The most distinctive residue of this site is a serine at the start of a helix, between an aspartate and a valine. The target is a phosphopantetheine attachment site domain from Pseudonocardiaceae, and in such domains a serine in this motif normally carries the cofactor.

Target sequence: MTADISTPTVESIGAWLTERVAEYVDAPKESIASDVPFGEYGLDSVAAFTVCTDIEDHLGLVLEPTVLWDHPTIDALSAFLVGELNTAR

The starting design is a 91-residue helical minibinder: SDERERIRRLYRRVARYLDRFIDIYFEVKSEGLEEALERVMGYLRRFLRYIRRIKRENTPAIREELIALMERFYERIRELVEEGRRESEGQ

Predicted starting complex, target first:
Amino acid sequence: MTADISTPTVESIGAWLTERVAEYVDAPKESIASDVPFGEYGLDSVAAFTVCTDIEDHLGLVLEPTVLWDHPTIDALSAFLVGELNTAR
Amino acid sequence: SDERERIRRLYRRVARYLDRFIDIYFEVKSEGLEEALERVMGYLRRFLRYIRRIKRENTPAIREELIALMERFYERIRELVEEGRRESEGQ
């Protein structure tokens, strides 16, 4: 257990992703369900690649460009990203 | 304005063709399409930089640069979709 309170968690990453998705689809963040596929919100491929780039910048990761297709919900993507952060250390 | 509508039309056109490219990419998954995806990502990263700049600094020069990039991106992605379609049909 080397994590402190400021270490990214599945929940904190999920909240951040919710804000990004809400912004890109121009919807209230409260209407974004974390277990619903991104395509059902109307997130097009340009936006999906943009979110991927936002994640790389935010977390300091290098990701496959298809990551939102491979992990197509906020929940799945958040869990994957926490795993990537643990591996990158 | 006319410029905002032009940007919206270009964006939707790019997004539509990118969706088609991605469908082909996952269907075929050839070495050529892997390289094509890398080139697409190069355009997207530049596109994102201009989108972010426009949110902070929305000048005619930056908008013109974005339009030019979107037109080149559309042209390139359209060519890649055509190439990928021929590969899919030739399989």
């Amino acid at each position: 257990m080397t994590a402190d309170i400021s270490t990214p968690t599945v929940e904190s990453i999920g909240a951040w992703l919710t804000e990004r998705v809400a912004e890109y689809v121009d919807a209230p963040k409260e209407s974004i369900a974390s277990d619903v596929p991104f395509g059902e919100y109307g997130l097009d491929s340009v936006a999906a690649f943009t979110v991927c780039t936002d994640i790389e910048d935010h977390l300091g990761l290098v990701l496959e460009p298809t990551v939102l297709w491979d992990h197509p919900t906020i929940d799945a993507l958040s869990a994957f990203l926490v795993g990537e952060l643990n591996t990158a250390r | 304005s006319d410029e905002r509508e032009r940007i919206r039309r270009l964006y939707r056109r790019v997004a539509r063709y990118l969706d088609r490219f991605i469908d082909i990419y996952f269907e075929v998954k050839s070495e050529g399409l892997e390289e094509a995806l890398e080139r697409v990502m190069g355009y997207l990263r530049r596109f994102l930089r201009y989108i972010r700049r426009i949110k902070r600094e929305n000048t005619p020069a930056i908008r013109e640069e974005l339009i030019a990039l979107m037109e080149r991106f559309y042209e390139r992605i359209r060519e890649l979709v055509e190439e990928g379609r021929r590969e899919s049909e030739g399989q």

All structures here are computed, and each gain or loss in binding reflects how a prediction rates that variant's interface, with nothing measured.

The serine is the target's S45, flanked by D44 and V46. Nearby lie the nonpolar F49, P65 and W69, and an acidic edge of D54, E56 and D57. The binder's first helix runs from D44 to W69, while its second covers F49 and offers arginines to the acidic edge. Each step mutates the current lead, initially the starting design, and is judged against it.

We begin with L44→Y, at a leucine in the binder's second helix that packs against the target's F49. For binding to the target, this mutation is predicted to be detrimental. The variant has no reliable docked arrangement, so its contacts cannot be read. A tyrosine may be too long and polar for the space beside F49.

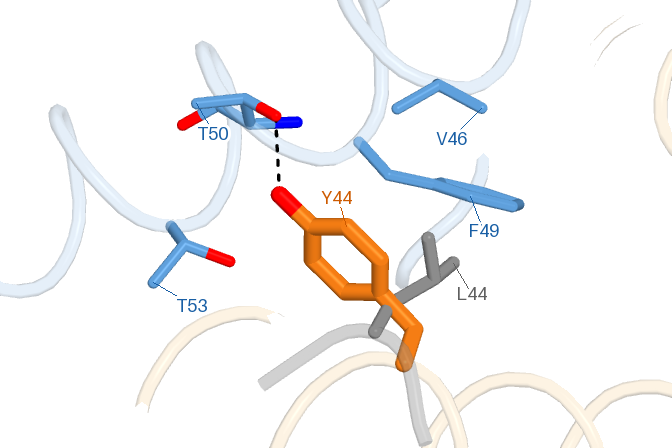
L44→Y near the target's V46, F49, T50 and T53, with the old side chain in gray, the new one in orange and target residues in blue. Here and below, any dashes link polar atoms that lie close in one sampled model; the text follows the consensus of the predictions, so the two can differ.

The next step, V40→L, changes a second-helix valine that has no consistent contact with the target. Introduce it and what you get is a predicted improvement in binding, so this variant becomes the current lead. The leucine makes no regular contact either, which leaves the gain unexplained, though better packing within the binder is possible.

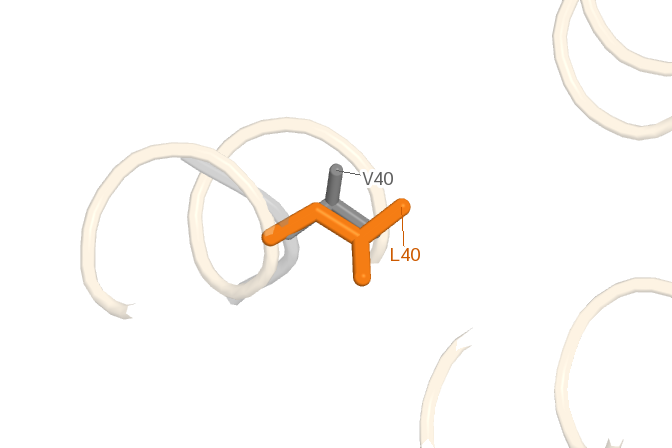
V40→L, with no target residue near enough to draw.

Now the first helix takes A15→Y, L18→V and F26→I together. A15 lies against the target's D44, L18 against S45, V46 and F49, and F26 against T66 and W69. What the trio does to predicted binding is weaken it sharply. No trustworthy pose emerges. Crowding at position 15 or lost nonpolar surface at 18 and 26 could be responsible, but the effects cannot be separated.

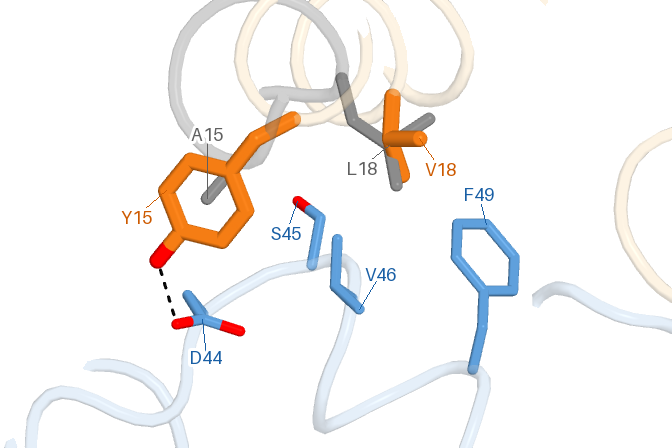
L18→V and A15→Y beside the target's D44, S45, V46 and F49.

Y25→R replaces a first-helix tyrosine that rests on the target's T66. With this mutation, the modelled association of the binder with the target seems to deteriorate badly. The binder cannot be placed with confidence. One inference is that T66 suits a flat ring better than a flexible, charged chain.

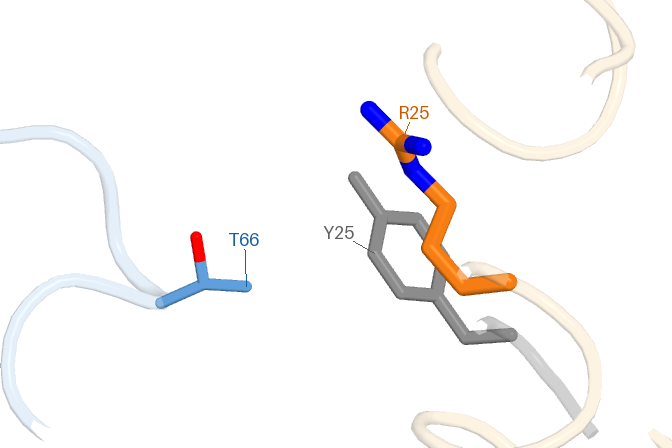
Y25→R next to the target's T66.

In the second helix, L48→Y alters a leucine lying on the target's T50 and T53. For binding, the computed effect is detrimental. The tyrosine keeps those neighbors and adds packing and a hydrogen bond with the target's D54, but the binder's R52 loses its salt bridge to D57. The new bond probably does not repay the cost of fitting a larger ring.

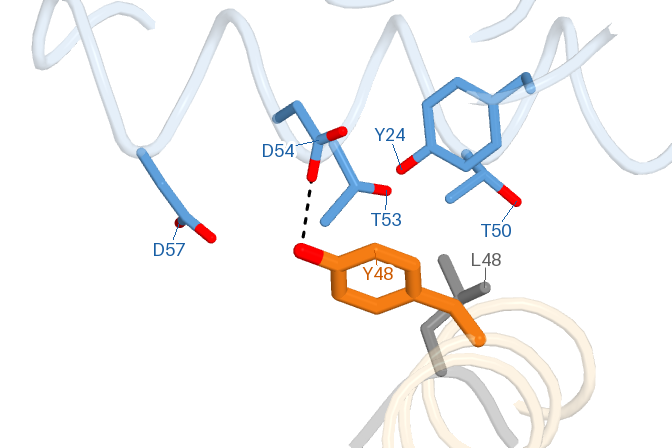
L48→Y among the target's Y24, T50, T53, D54 and D57.

A15→K puts a positive charge where the binder's alanine meets the target's D44. Introduce it and you get a steep decline in predicted binding, with no dependable pose to inspect. Although lysine complements aspartate in charge, the helix may pass too close here to accommodate a long side chain.

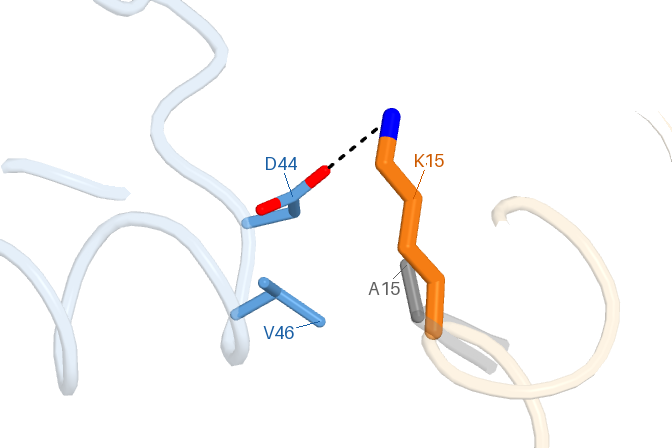
A15→K near the target's D44 and V46.

The following step combines Y11→R, F47→I and I62→L. Y11, in the first helix, hydrogen-bonds to the target's D44 and packs on D44 and V46. F47, in the second, only grazes V46, and I62, in the third, has no lasting target contact. What these mutations do to binding, as modelled, is strengthen it greatly, and all three enter the current lead.

R11 forms a salt bridge with D44 and still lies against V46. Neither I47 nor L62 holds a contact, and the binder's R52 gives up its bridge to D57. The new charge pair is an appealing explanation, but this step alone cannot assign the credit.

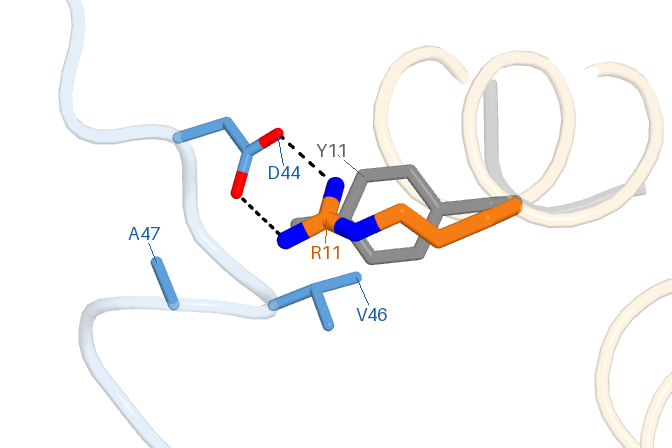
Y11→R beside the target's D44, V46 and A47.

A15→L tries a nonpolar replacement for the alanine against the target's D44. With it, the predicted association seems to deteriorate severely. The leucine reaches D44, S45 and V46, yet the binder's R11 comes off V46 and its D19 loses a hydrogen bond to the S45 backbone. Taken with the lysine result, this suggests that size is the problem: a big residue here can displace its neighbors even as it gains contacts.

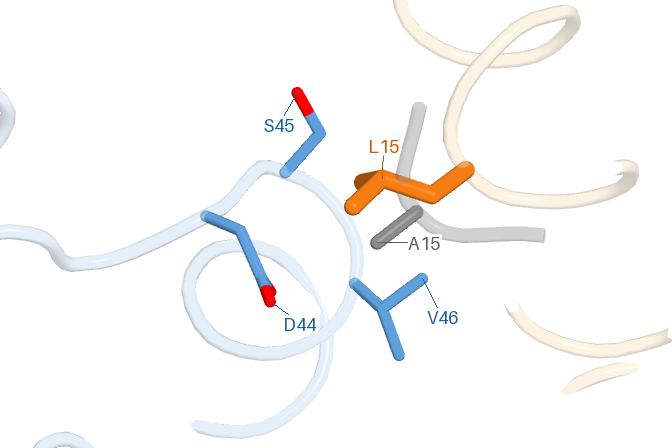
A15→L against the target's D44, S45 and V46.

Y25→R returns, now in the lead that carries R11, where the tyrosine still rests on the target's T66. For binding to the target, it is predicted to be highly detrimental. This time the pose can be read: the arginine scarcely reaches T66, the binder's F26 leaves W69, and D19 loses its bond to the S45 backbone. The tyrosine probably helps seat the whole first helix.

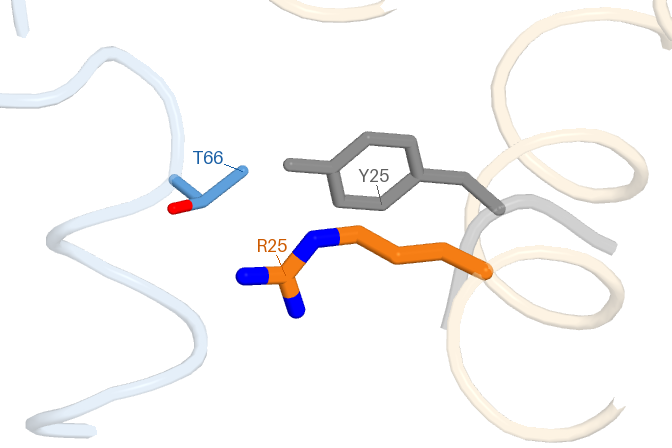
Y25→R in the R11 background, with the target's T66.

Next come D19→N, L44→V and L48→V. The binder's D19 hydrogen-bonds to both the side chain and backbone of the target's S45, while L44 covers F49 and L48 touches T50. Introduce the set and the result is a large decline in computed binding.

Both valines keep those partners, but N19 lacks the backbone bond and the binder's R45 leaves T53. A new hydrogen bond from the A15 backbone to S45 and salt bridges from R52 to D54 and D57 do not compensate. Looser packing by the shorter valines may contribute, as may the lost charge.

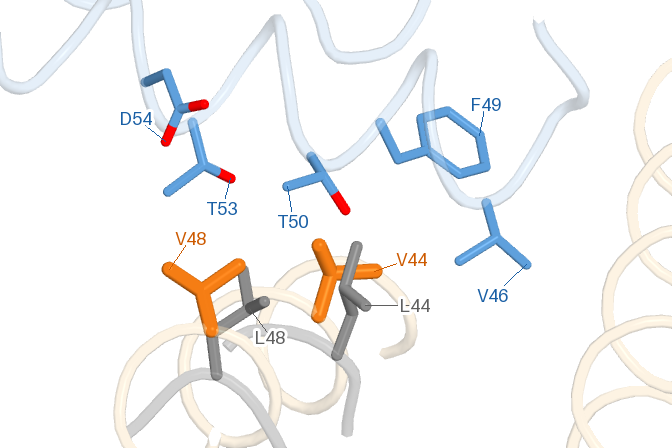
L44→V and L48→V facing the target's V46, F49, T50, T53 and D54.

F26→K exchanges the binder's ring on the target's T66 and W69 for a charged chain. What this does to expected binding is weaken it greatly. The lysine forms a salt bridge with the target's D70 in place of the ring's packing. The binder's A15 backbone gains a bond to S45, but L18 loses V46, D19 loses the S45 backbone and R45 loses T53. An exposed charge pair is apparently a poor trade for covering a tryptophan.

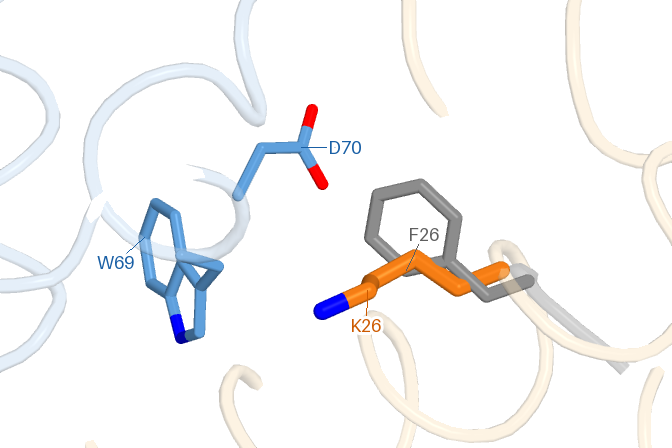
F26→K near the target's W69 and D70, with the old binder overlaid on the new pose.

Y43→K changes a second-helix tyrosine that makes no stable contact with the target. With this mutation, the modelled association seems to hold, and the current lead stays as it is. The lysine also finds no partner, which probably explains why so different a side chain matters so little.

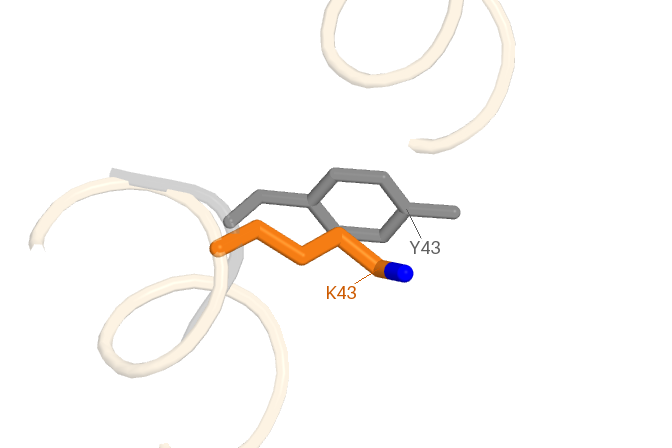
Y43→K, with no target residue within drawing range.

R11→W replaces the binder's arginine that pairs with the target's D44 and leans on V46. For binding, the prediction is that this is strongly detrimental. The tryptophan keeps the V46 contact but loses the salt bridge, suggesting that nonpolar bulk cannot stand in for a partner to D44.

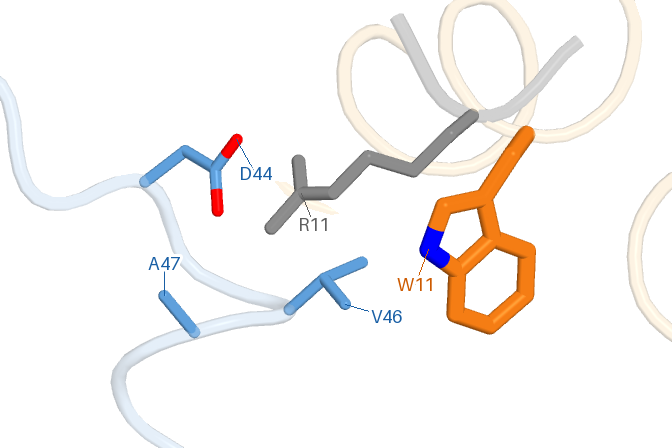
R11→W beside the target's D44, V46 and A47.

Another step groups F26→W, L44→I and R45→K. The binder's F26 lies on the target's T66 and W69, L44 lies on F49, and R45 packs on T53 while forming a salt bridge with E56. Introduce all three and what you get is a major drop in predicted binding.

W26 touches T66 but not W69, I44 stays on F49, and K45 only brushes E56, although the binder's R52 gains a bridge to D54. Each swap conserves the general chemistry, so shape and reach probably matter, but no single mutation can be blamed.

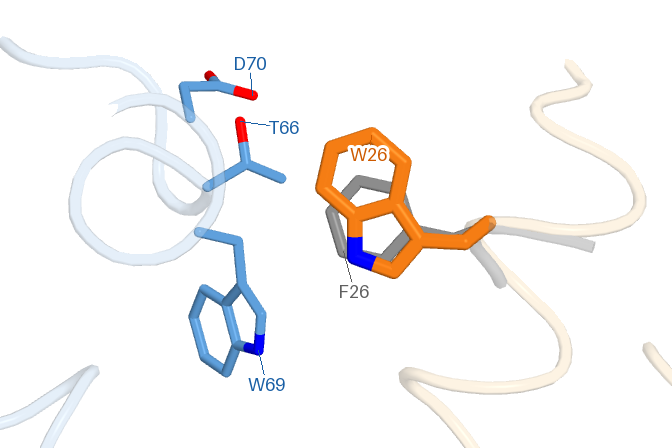
F26→W near the target's T66, W69 and D70.

F26→M, E34→L and L48→F are also tested together. F26 covers the target's T66 and W69, E34 in the second helix has no regular partner, and L48 touches T50. What the combination does to modelled binding is weaken it substantially.

There are new contacts, from L34 to the target's P65, F48 to V46, M41 to C52 and the A15 backbone to S45. However, M26 merely skims D70, and D19 loses its bond to the S45 backbone. Leaving W69 uncovered is a plausible cause shared with F26→K and F26→W, though it is not isolated here.

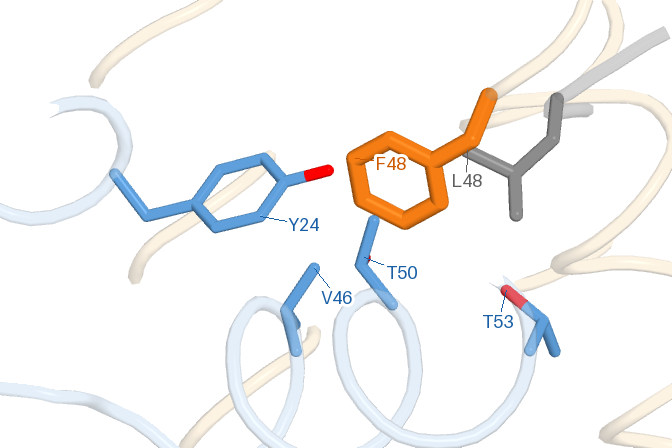
L48→F among the target's Y24, V46, T50 and T53.

R11→Y restores the original residue in place of the arginine on the target's D44 and V46, keeping I47 and L62. With this reversal, the computed association seems to deteriorate. The tyrosine again hydrogen-bonds to D44 and packs on D44 and V46. This isolates a benefit of R11 and suggests an order for partners of D44: a salt bridge first, then a neutral hydrogen bond, then neither, as with tryptophan.

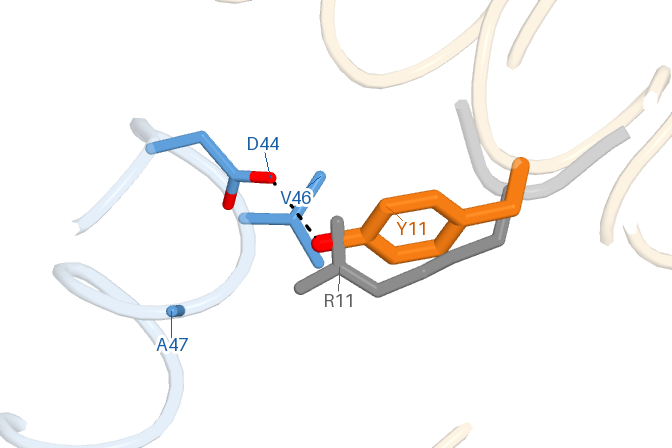
R11→Y beside the target's D44, V46 and A47.

D19→N, on its own, removes the charge from the binder's aspartate that bonds to the side chain and backbone of the target's S45. For binding to the target, it is expected to be detrimental. The asparagine keeps those hydrogen bonds, so the contacts alone do not explain the loss. A carboxylate may simply be the better acceptor at the start of a helix, where backbone NH groups are exposed.

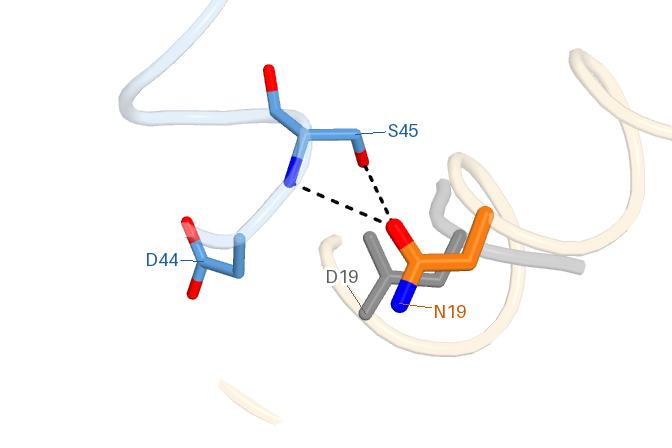
D19→N near the target's D44 and S45.

R63→W changes a third-helix arginine with no persistent target contact. Introduce it and you get an improvement in predicted binding, making this variant the current lead. The tryptophan packs on the target's V46, and the pose shifts.

The binder's V14 now also meets V46, and Y25 gains packing and a hydrogen bond with D70. In exchange, A15 leaves D44, D19 loses the S45 backbone and F26 leaves T66. Fuller burial of V46 is a likely reason for the gain, although the rearrangement may contribute too.

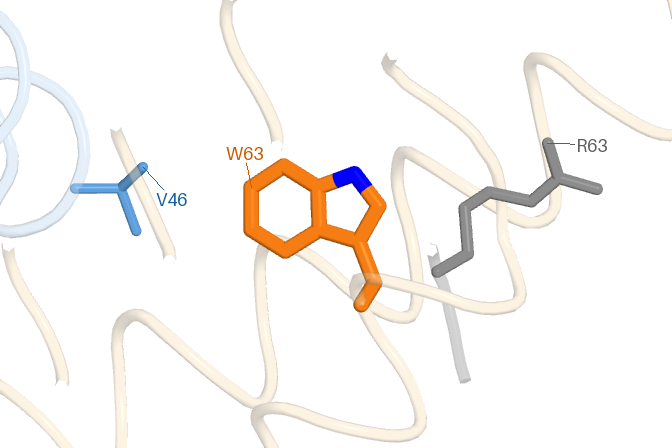
R63→W by the target's V46, with the old binder overlaid on the new pose.

This lead is the best design overall, carrying Y11→R, V40→L, F47→I, I62→L and R63→W. Its modelled interface is confident, and it is predicted to bind far better than the starting design.

Final sequence: SDERERIRRLRRRVARYLDRFIDIYFEVKSEGLEEALERLMGYLRRILRYIRRIKRENTPALWEELIALMERFYERIRELVEEGRRESEGQ

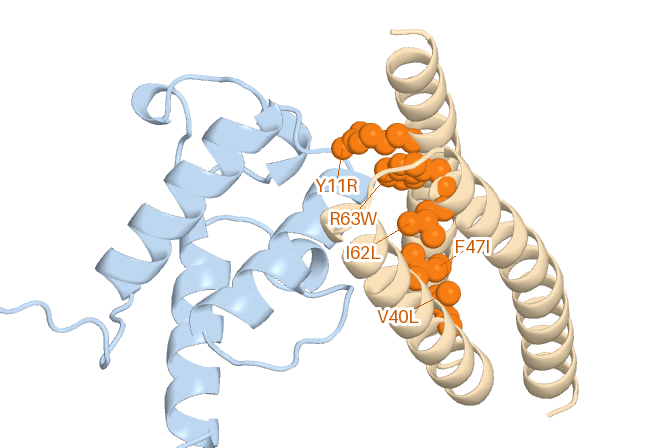
The whole final complex, with the target in pale blue, the binder in pale orange and side chains that differ from the start as orange spheres.

Around the target's serine, the predictions favor an arginine at binder position 11 to pair with D44, an aspartate at 19 to hydrogen-bond to S45, and a small alanine at 15. The target's V46 suits a nonpolar enclosure, supplied by the binder's V14, L18 and W63. The target's F49 is covered by L18, L44, I47, L48 and I51. No replacement tried for the leucines at 44 and 48 helps, though most were tested alongside other mutations.

Farther along, the predictions favor a tyrosine at binder position 25 against the target's T66 and D70, and a phenylalanine at 26, which joins I22 on W69. Positive side chains line the acidic rim in the final model: the binder's K29 pairs with D70, R45 with E64, R52 with E56 and D57, and K55 with D54 and D57. Extra salt bridges alone, however, do not rescue a variant that loses packing.

The changes to avoid are bulk at binder position 15, loss of charge at 11 or 19, tyrosine at 44 or 48, and charged chains in place of the rings at 25 and 26, bearing in mind that all were judged before the pose shifted. Above all, the predictions favor keeping the target's nonpolar side chains closely covered while giving D44 and S45 charged partners.